# Shaping a minibinder for a Coptis chinensis RNase H domain

A tryptophan, one of an adjacent pair, marks this site on an RNase H type-1 domain-containing protein from Coptis chinensis. Facing it is a 66-residue minibinder with two helices.

Target sequence: MQMVPSPSPGYMKANCDESKKGNPGPFGIGATFRDDERRIRLVMEKKIGVNTNYLAEVLAILEALEVALEREWVNILIESDSSAAIKVFGTGKLPWWLTQSWENIKGKVVNCIFTTTWREANFSTDLAANKATTMPSTQTYLFEGRPAWIFKWESPHLAYF

Starting binder: DKEEELRRLLLEFAMALSMFTIVYEIFVEDKDEMSEREARDHLRALREIAENMIEILRQIREVLEA

Here is the predicted structure of the unmutated complex.
Amino acid sequence: MQMVPSPSPGYMKANCDESKKGNPGPFGIGATFRDDERRIRLVMEKKIGVNTNYLAEVLAILEALEVALEREWVNILIESDSSAAIKVFGTGKLPWWLTQSWENIKGKVVNCIFTTTWREANFSTDLAANKATTMPSTQTYLFEGRPAWIFKWESPHLAYF
Amino acid sequence: DKEEELRRLLLEFAMALSMFTIVYEIFVEDKDEMSEREARDHLRALREIAENMIEILRQIREVLEA
């Protein structure tokens, strides 16, 4: 896999994650969008049906891309703690049943970078995904800016789960 | 209805298998270059998809036995 060329200024960073409630139980997916001044601009939450953690992470990335493109954020940095999901997108080897969604995204995005991050750096998104598992509907919920239920976390609190 | 349930389950199995195949191909192609974390992530994904496929087959058997 080769890195995507250097981005244009004004990248929107999307941290993606998934969470599962119970076993078996519903999955939630979430994404937190930060601008190049590190301000949270949008938080996405969506409840999805019973799936694997891996599929949920792939869907979290896809949904984040679609939400970003609806906002006309066409220079996107995707971060996830799943290197397997990141690699699928980095290589472009998506399963046949996601090909149309992927082609639509590729037709609209200008620059997209996929990178793996540590789970500790994804704490706010983990909260969003966890909250999504309890939502009454499977529709996508979007919160402008920083929602009240997201707390600013410090390094000493990253191990507290 | 029985036929409709079976078609749904077969589609779900085909979808899961396609995911497994892609992850497996990436793992095999890159395993000598992967970090320990990356390899662990890929193996976990393969296990989860395999477990999902097993559950789908169990449900197919139940439909056929009903």

Every structure here is modeled, and every effect on binding is predicted rather than measured. Each trial makes replacements in the incumbent, the best binder so far.

## Trial 1

Q: Glu55, on the binder's second helix, has no steady target contact. Is the glutamate 55 to arginine variant predicted to bind less well than the starting design?

A: No, better, and it becomes the incumbent. Arg55 makes no steady contact either, so the benefit may be indirect. Elsewhere, binder Arg44 gains a salt bridge with target Glu57, and binder Asp41 a hydrogen bond to target Ala84's backbone.

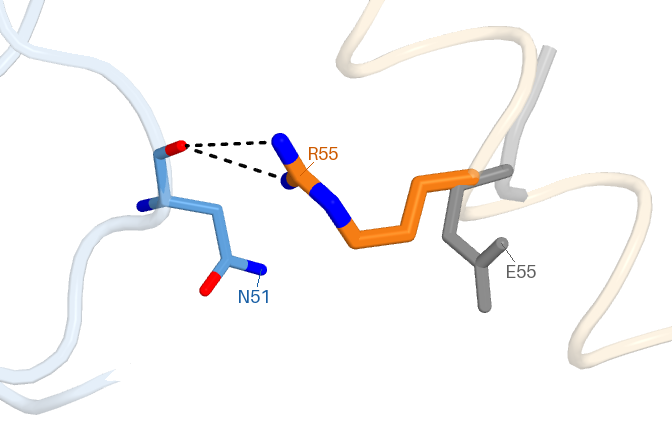
Glutamate 55 to arginine near target Asn51, with the old side chain gray, the new one orange and target residues blue. The close-ups each come from a single predicted structure, whose polar contacts are dashed; the text follows the consensus of the predictions, so the two can differ.

## Trial 2

Q: Binder His42 rests against target Ala84 and Lys87. True or false: histidine 42 to threonine changes predicted binding very little.

A: False; it deteriorates. Thr42 only grazes Ala84, and both contacts gained in trial 1 disappear. Threonine is probably too short to fill the space.

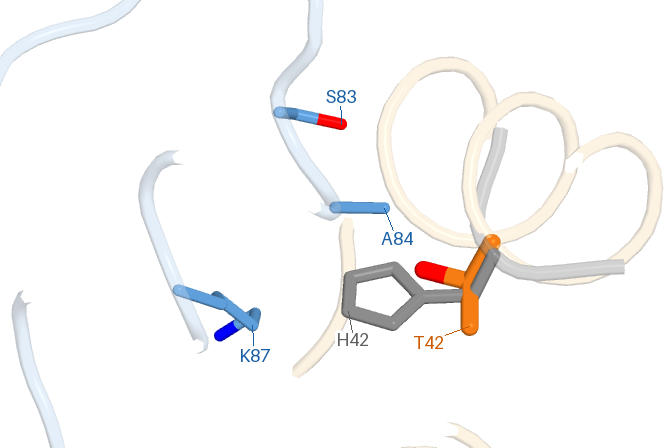
Histidine 42 to threonine, with target Ser83, Ala84 and Lys87.

## Trial 3

Q: On the first helix, binder Met19 lies against target Tyr54, Val58, Pro95 and Trp97, and binder Ile26 against target Lys87, Val88 and Lys93. Would methionine 19 to leucine with isoleucine 26 to asparagine impair predicted recognition?

A: No, it improves, and both replacements carry forward. Leu19 meets target Tyr54, Leu55 and Pro95, while Asn26 keeps only Lys87. Leucine may suit the hydrophobic patch and asparagine its charged rim, but this trial cannot separate them.

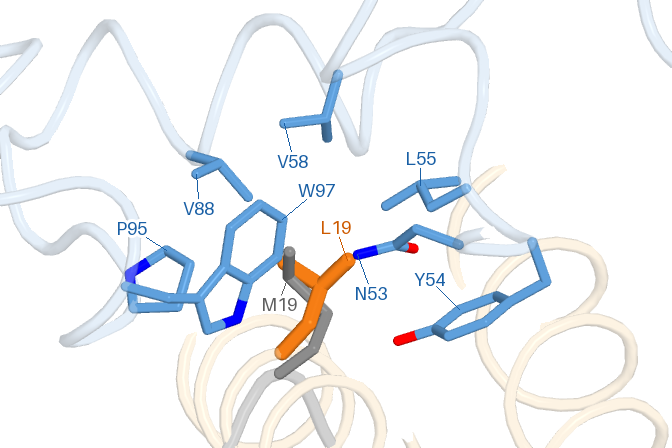
Methionine 19 to leucine, with target Tyr54, Leu55, Val58, Pro95 and Trp97.

## Trial 4

Q: Binder Asn26 and Asp30 both touch target Lys87, Asp30 also forming a salt bridge. Can asparagine 26 to isoleucine with aspartate 30 to glutamate out-bind the incumbent?

A: No, it is predicted to fall short. Glu30 preserves the salt bridge and Ile26 adds target Val88, so these contacts do not explain the decline.

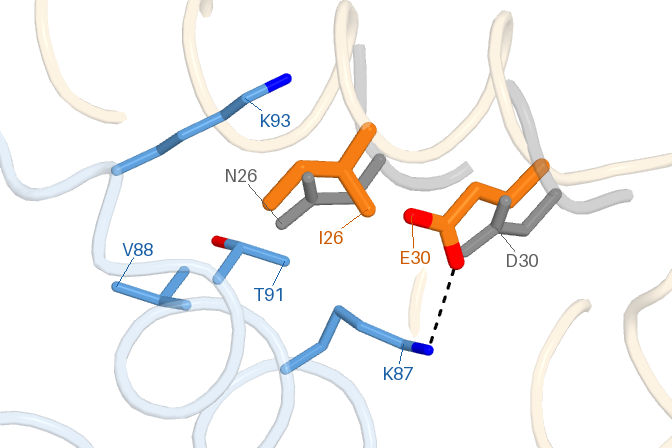
Asparagine 26 to isoleucine and aspartate 30 to glutamate, with target Lys87 and Val88.

## Trial 5

Q: Binder Asn26 leans on target Lys87. Is asparagine 26 to isoleucine, by itself, bad news for binding?

A: Yes, predicted binding suffers, although Ile26 again reaches both Lys87 and Val88 on the target. This isolates a preference for asparagine, perhaps because a polar amide sits more comfortably beside lysine's charge.

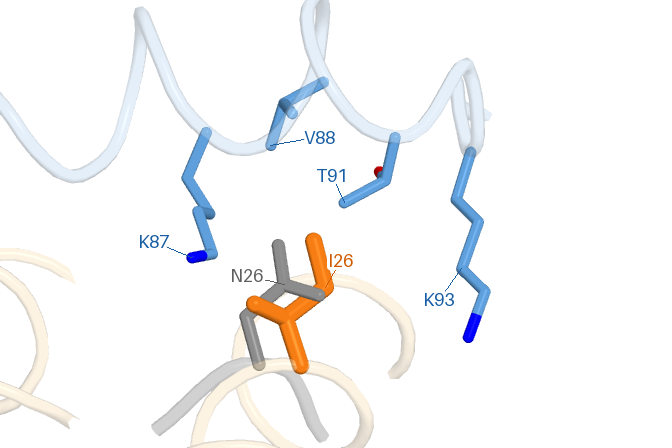
Asparagine 26 to isoleucine, with target Lys87, Val88, Thr91 and Lys93.

## Trial 6

Q: Binder Leu19 touches target Tyr54, Leu55 and Pro95, and binder Asn26 touches target Lys87. Does a variant with leucine 19 to threonine and asparagine 26 to phenylalanine bind less well than the incumbent?

A: Yes, far less well in the prediction. Thr19 retains only Tyr54, while Phe26 spreads across target Lys87, Val88, Thr91 and Lys93. Binder Met15 and Ser18 lose their hydrogen bonds to target Trp97. An underfilled patch, a crowded rim or both could be responsible.

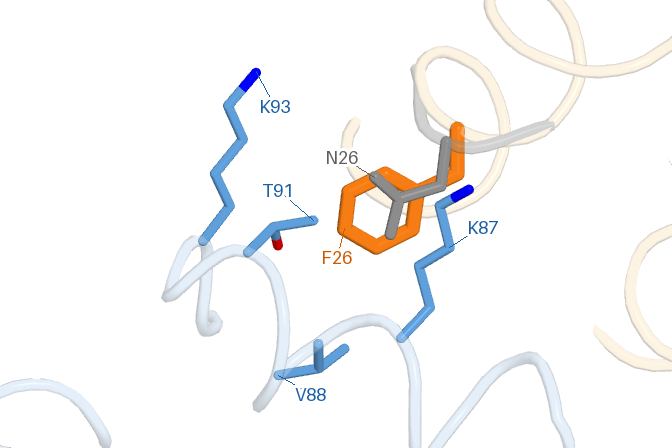
Asparagine 26 to phenylalanine, with target Lys87, Val88, Thr91 and Lys93.

## Trial 7

Q: Binder Glu38, on the second helix, just brushes target Ser83. True or false: glutamate 38 to lysine changes predicted binding very little.

A: False; it deteriorates sharply. Lys38 settles against Ser83, while binder Asp30 stops packing against target Lys87. These shifts seem small for such a loss; the reversed charge may be unwelcome near that lysine.

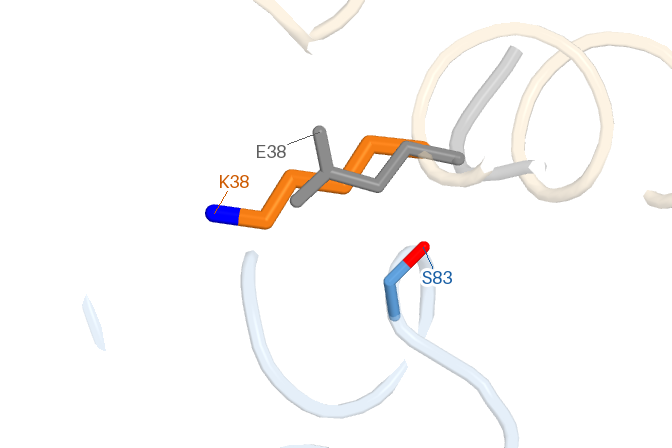
Glutamate 38 to lysine, with target Ser83.

## Trial 8

Q: Binder Met15 covers target Trp96 and Trp97, with a backbone hydrogen bond to the latter, and binder Ile22 sits on the target's Lys93, Leu94 and Pro95 loop. Would methionine 15 to glutamate with isoleucine 22 to valine impair recognition?

A: Yes, severely, by prediction. Glu15 holds Trp97 but loses Trp96, and Val22 trades Leu94 for target Val88. A charge beside aromatic rings and a smaller side chain on the loop could each weaken hydrophobic packing.

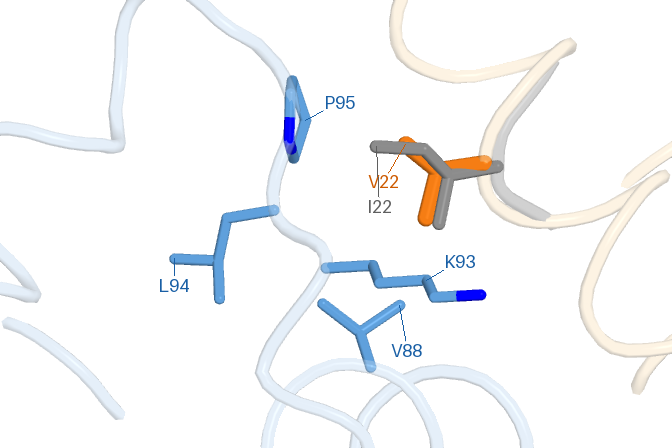
Isoleucine 22 to valine, with target Val88, Lys93, Leu94 and Pro95.

## Trial 9

Q: Binder Leu19 nestles among target Tyr54, Leu55 and Pro95. Can the leucine 19 to glutamine variant out-bind the incumbent?

A: No, its predicted binding falls short. Gln19 exchanges Pro95 for target Trp97, whose hydrogen bonds to binder Met15 and Ser18 vanish. Burying an amide in this oily patch probably costs favorable contact with water.

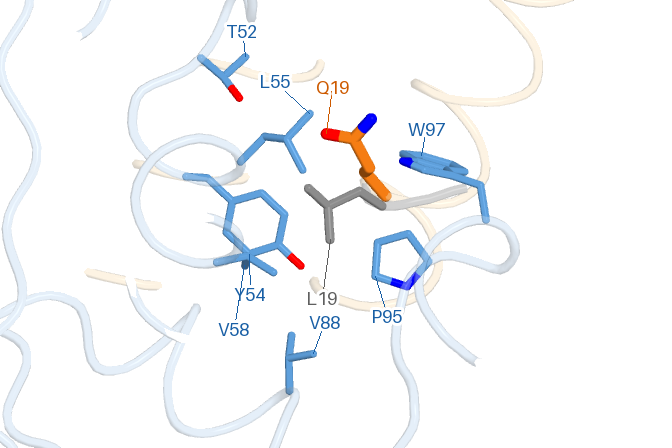
Leucine 19 to glutamine, with target Tyr54, Leu55, Pro95 and Trp97.

## Trial 10

Q: Binder Arg37 lies on target Trp118 and hydrogen-bonds to the backbone of target Asp81 and Thr117; binder Gln59 has no steady contact. Is arginine 37 to asparagine with glutamine 59 to leucine bad news?

A: No, the predicted news is neutral, and the incumbent stays. Asn37 merely skims target Ser83, and Leu59 remains out of contact. Binder Asp41 and Arg44 gain hydrogen bonds to target Ser82, possibly offsetting the lost arginine contacts.

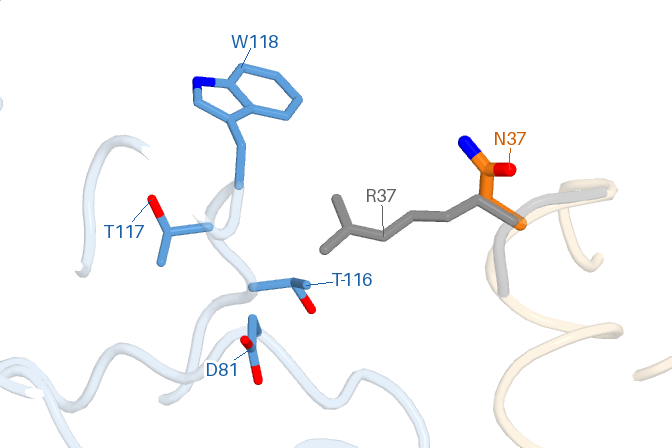
Arginine 37 to asparagine, with target Asp81, Thr117 and Trp118.

## Trial 11

Q: Binder Ile22 contacts target Lys93, Leu94 and Pro95, and binder His42 contacts target Ala84 and Lys87. Does isoleucine 22 to methionine with histidine 42 to tyrosine leave the design binding less well?

A: Yes, it is predicted to bind much less well. The model cannot place this binder reliably, so no new contacts can be read. Either longer side chain might disrupt the fit, but that is conjecture.

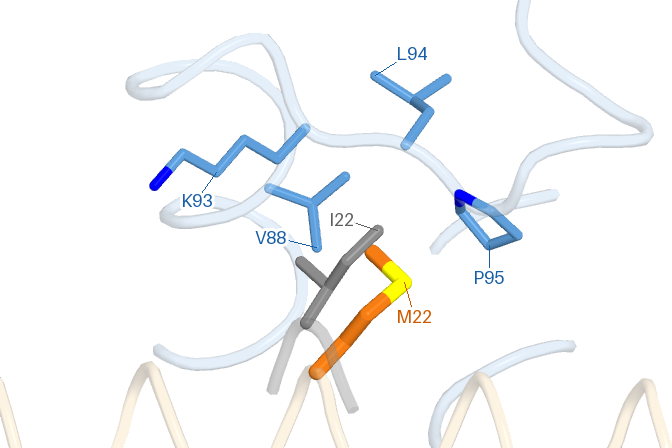
Isoleucine 22 to methionine, with target Lys93, Leu94 and Pro95.

## Trial 12

Q: Binder Leu19 meets target Tyr54, Leu55 and Pro95, while binder Thr21 has no steady partner. True or false: leucine 19 to glutamate with threonine 21 to aspartate changes predicted binding very little.

A: False; it weakens, despite a new salt bridge between binder Glu25 and target Lys93. Asp21 finds no partner, and Glu19 swaps Pro95 for target Trp97, as glutamine did. Charge in the hydrophobic patch is a plausible cause, though not isolated here.

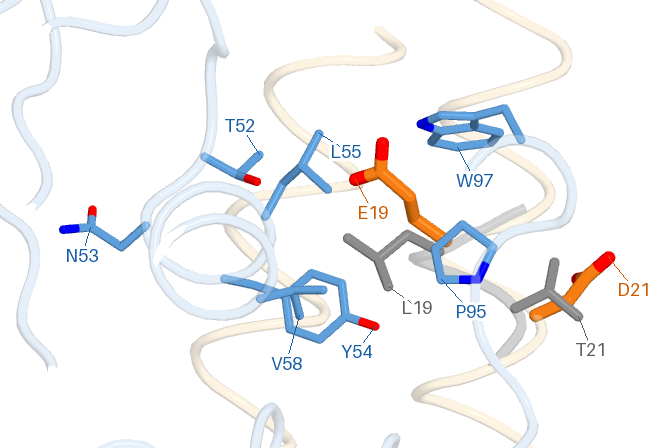
Leucine 19 to glutamate and threonine 21 to aspartate, with target Tyr54, Leu55, Pro95 and Trp97.

## Trial 13

Q: Binder Met15 spans target Trp96 and Trp97. Would methionine 15 to alanine impair recognition?

A: Yes, predicted recognition declines. Ala15 still touches Trp97 and keeps the backbone hydrogen bond, but cannot reach Trp96. Methionine's long nonpolar side chain probably helps by covering more of the tryptophan pair.

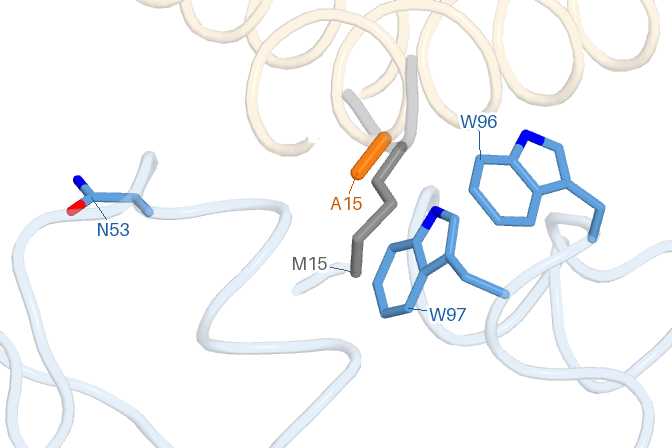
Methionine 15 to alanine, with target Trp96 and Trp97.

## Trial 14

Q: Binder Ile22 rests on target Lys93, Leu94 and Pro95, and binder Asn26 on target Lys87. Can isoleucine 22 to glycine with asparagine 26 to leucine out-bind the incumbent?

A: No, it is predicted to fall far short. Gly22 makes no steady contact, and Leu26 leaves Lys87 for target Val88, Thr91 and Lys93. Glycine likely leaves a gap and loosens the helix, though leucine may share the blame.

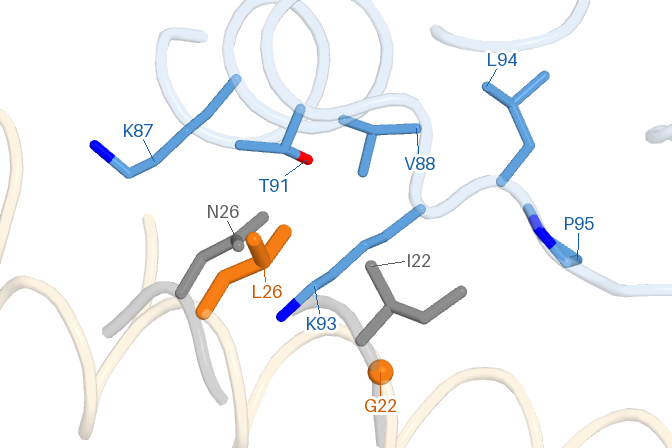
Isoleucine 22 to glycine and asparagine 26 to leucine, with target Lys87, Val88, Thr91, Lys93, Leu94 and Pro95.

## Trial 15

Q: Binder Leu19 and Ile49 meet target Tyr54 from different helices, Leu19 also touching target Leu55 and Pro95. Is leucine 19 to phenylalanine with isoleucine 49 to threonine bad news?

A: Yes, predicted binding suffers badly. Phe19 adds target Val58, while Thr49 leaves Tyr54 and scarcely reaches target Thr52. The ring may be too bulky, or the threonine too short to cover Tyr54.

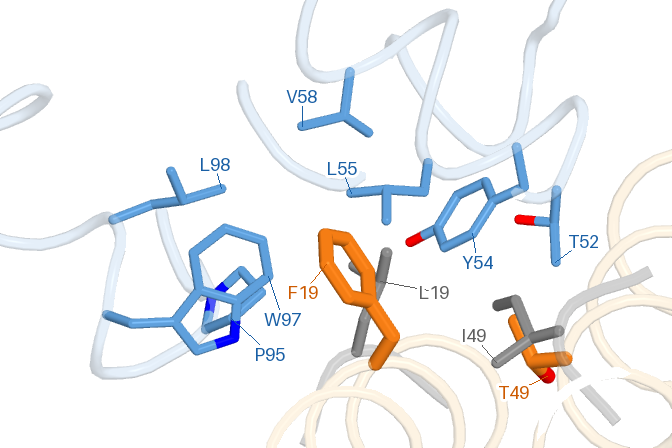
Leucine 19 to phenylalanine and isoleucine 49 to threonine, with target Thr52, Tyr54, Leu55, Val58 and Pro95.

## Trial 16

Q: Binder Leu19 sits against target Tyr54, Leu55 and Pro95; binder Gln59 has no steady contact. Does a variant with leucine 19 to asparagine and glutamine 59 to leucine bind less well than the incumbent?

A: Yes, the model has it binding far less well. Asn19 touches only target Tyr54 and Trp97, and Leu59 nothing steadily. Since Leu59 appeared in the neutral trial 10, the short, polar asparagine is the likelier cause.

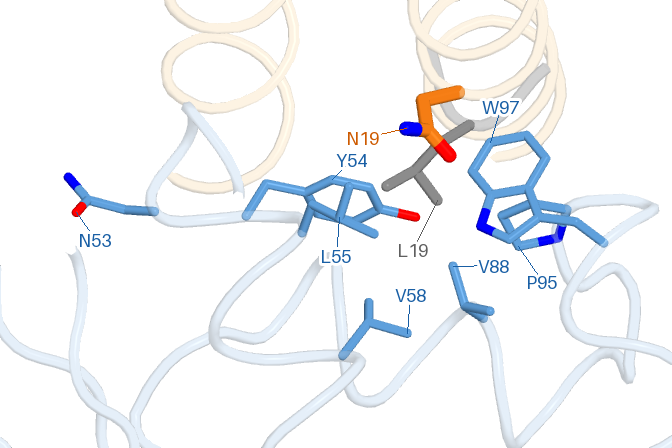
Leucine 19 to asparagine, with target Tyr54, Leu55, Pro95 and Trp97.

## Trial 17

Q: Binder Ile49 lies against target Tyr54, and binder Asn52 has no steady contact in the incumbent. True or false: isoleucine 49 to glutamate with asparagine 52 to glutamate changes predicted binding very little.

A: False; it improves, and both replacements are kept. Glu49 stays on Tyr54 and hydrogen-bonds to target Thr52, while Glu52 touches Thr52 and hydrogen-bonds to target Asn51. Glutamate's reach and polar tip probably suit this loop, though neither replacement is tested alone. The hydrogen bonds from binder Met15 and Ser18 to target Trp97 disappear here too, so they seem dispensable.

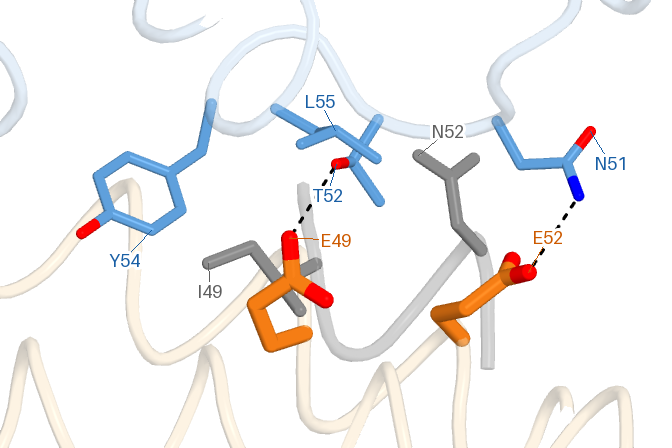
Isoleucine 49 to glutamate and asparagine 52 to glutamate, with target Asn51, Thr52 and Tyr54.

## What the target wants

The best design overall comes from trial 17 and carries Leu19, Asn26, Glu49, Glu52 and Arg55. It is predicted to bind far better than the start, with a confidently modeled interface.

Final binder: DKEEELRRLLLEFAMALSLFTIVYENFVEDKDEMSEREARDHLRALREEAEEMIRILRQIREVLEA

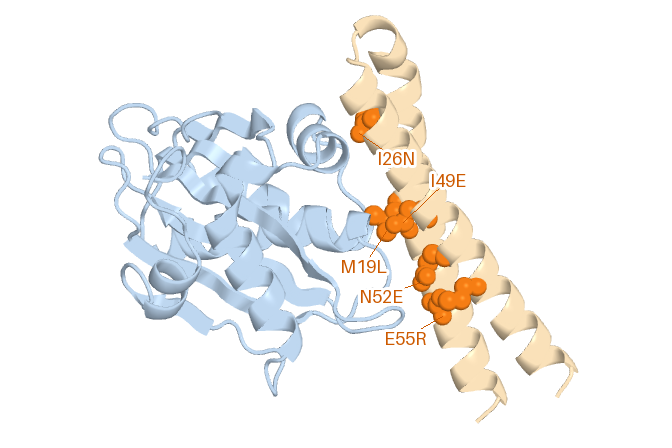
The final complex, with the target pale blue, the binder pale orange and side chains that differ from the start as orange spheres.

The predictions favor a hydrophobic center on the binder's first helix: methionine at 15 beside target Trp97, leucine at 19 among target Tyr54, Leu55 and Pro95, and probably isoleucine at 22 on the neighboring loop.

Around that center, they favor polar side chains. Binder Asn26 finally hydrogen-bonds to target Thr91, while binder Glu25, Glu29 and Asp30 pair with target Lys93 and Lys87. On the second helix, the predictions support Glu38 by target Ser83, His42 on target Ala84, and the Glu49 and Glu52 pair at target Asn51 and Thr52. Binder Arg55 helps without steady contact, whereas Arg37 appears replaceable.

They argue against shrinking binder positions 15 or 42, polar residues at 19, hydrophobic ones at 26 and positive charge at 38. Changes at 22 and an aromatic ring at 19 also look risky, though these appear only alongside other replacements.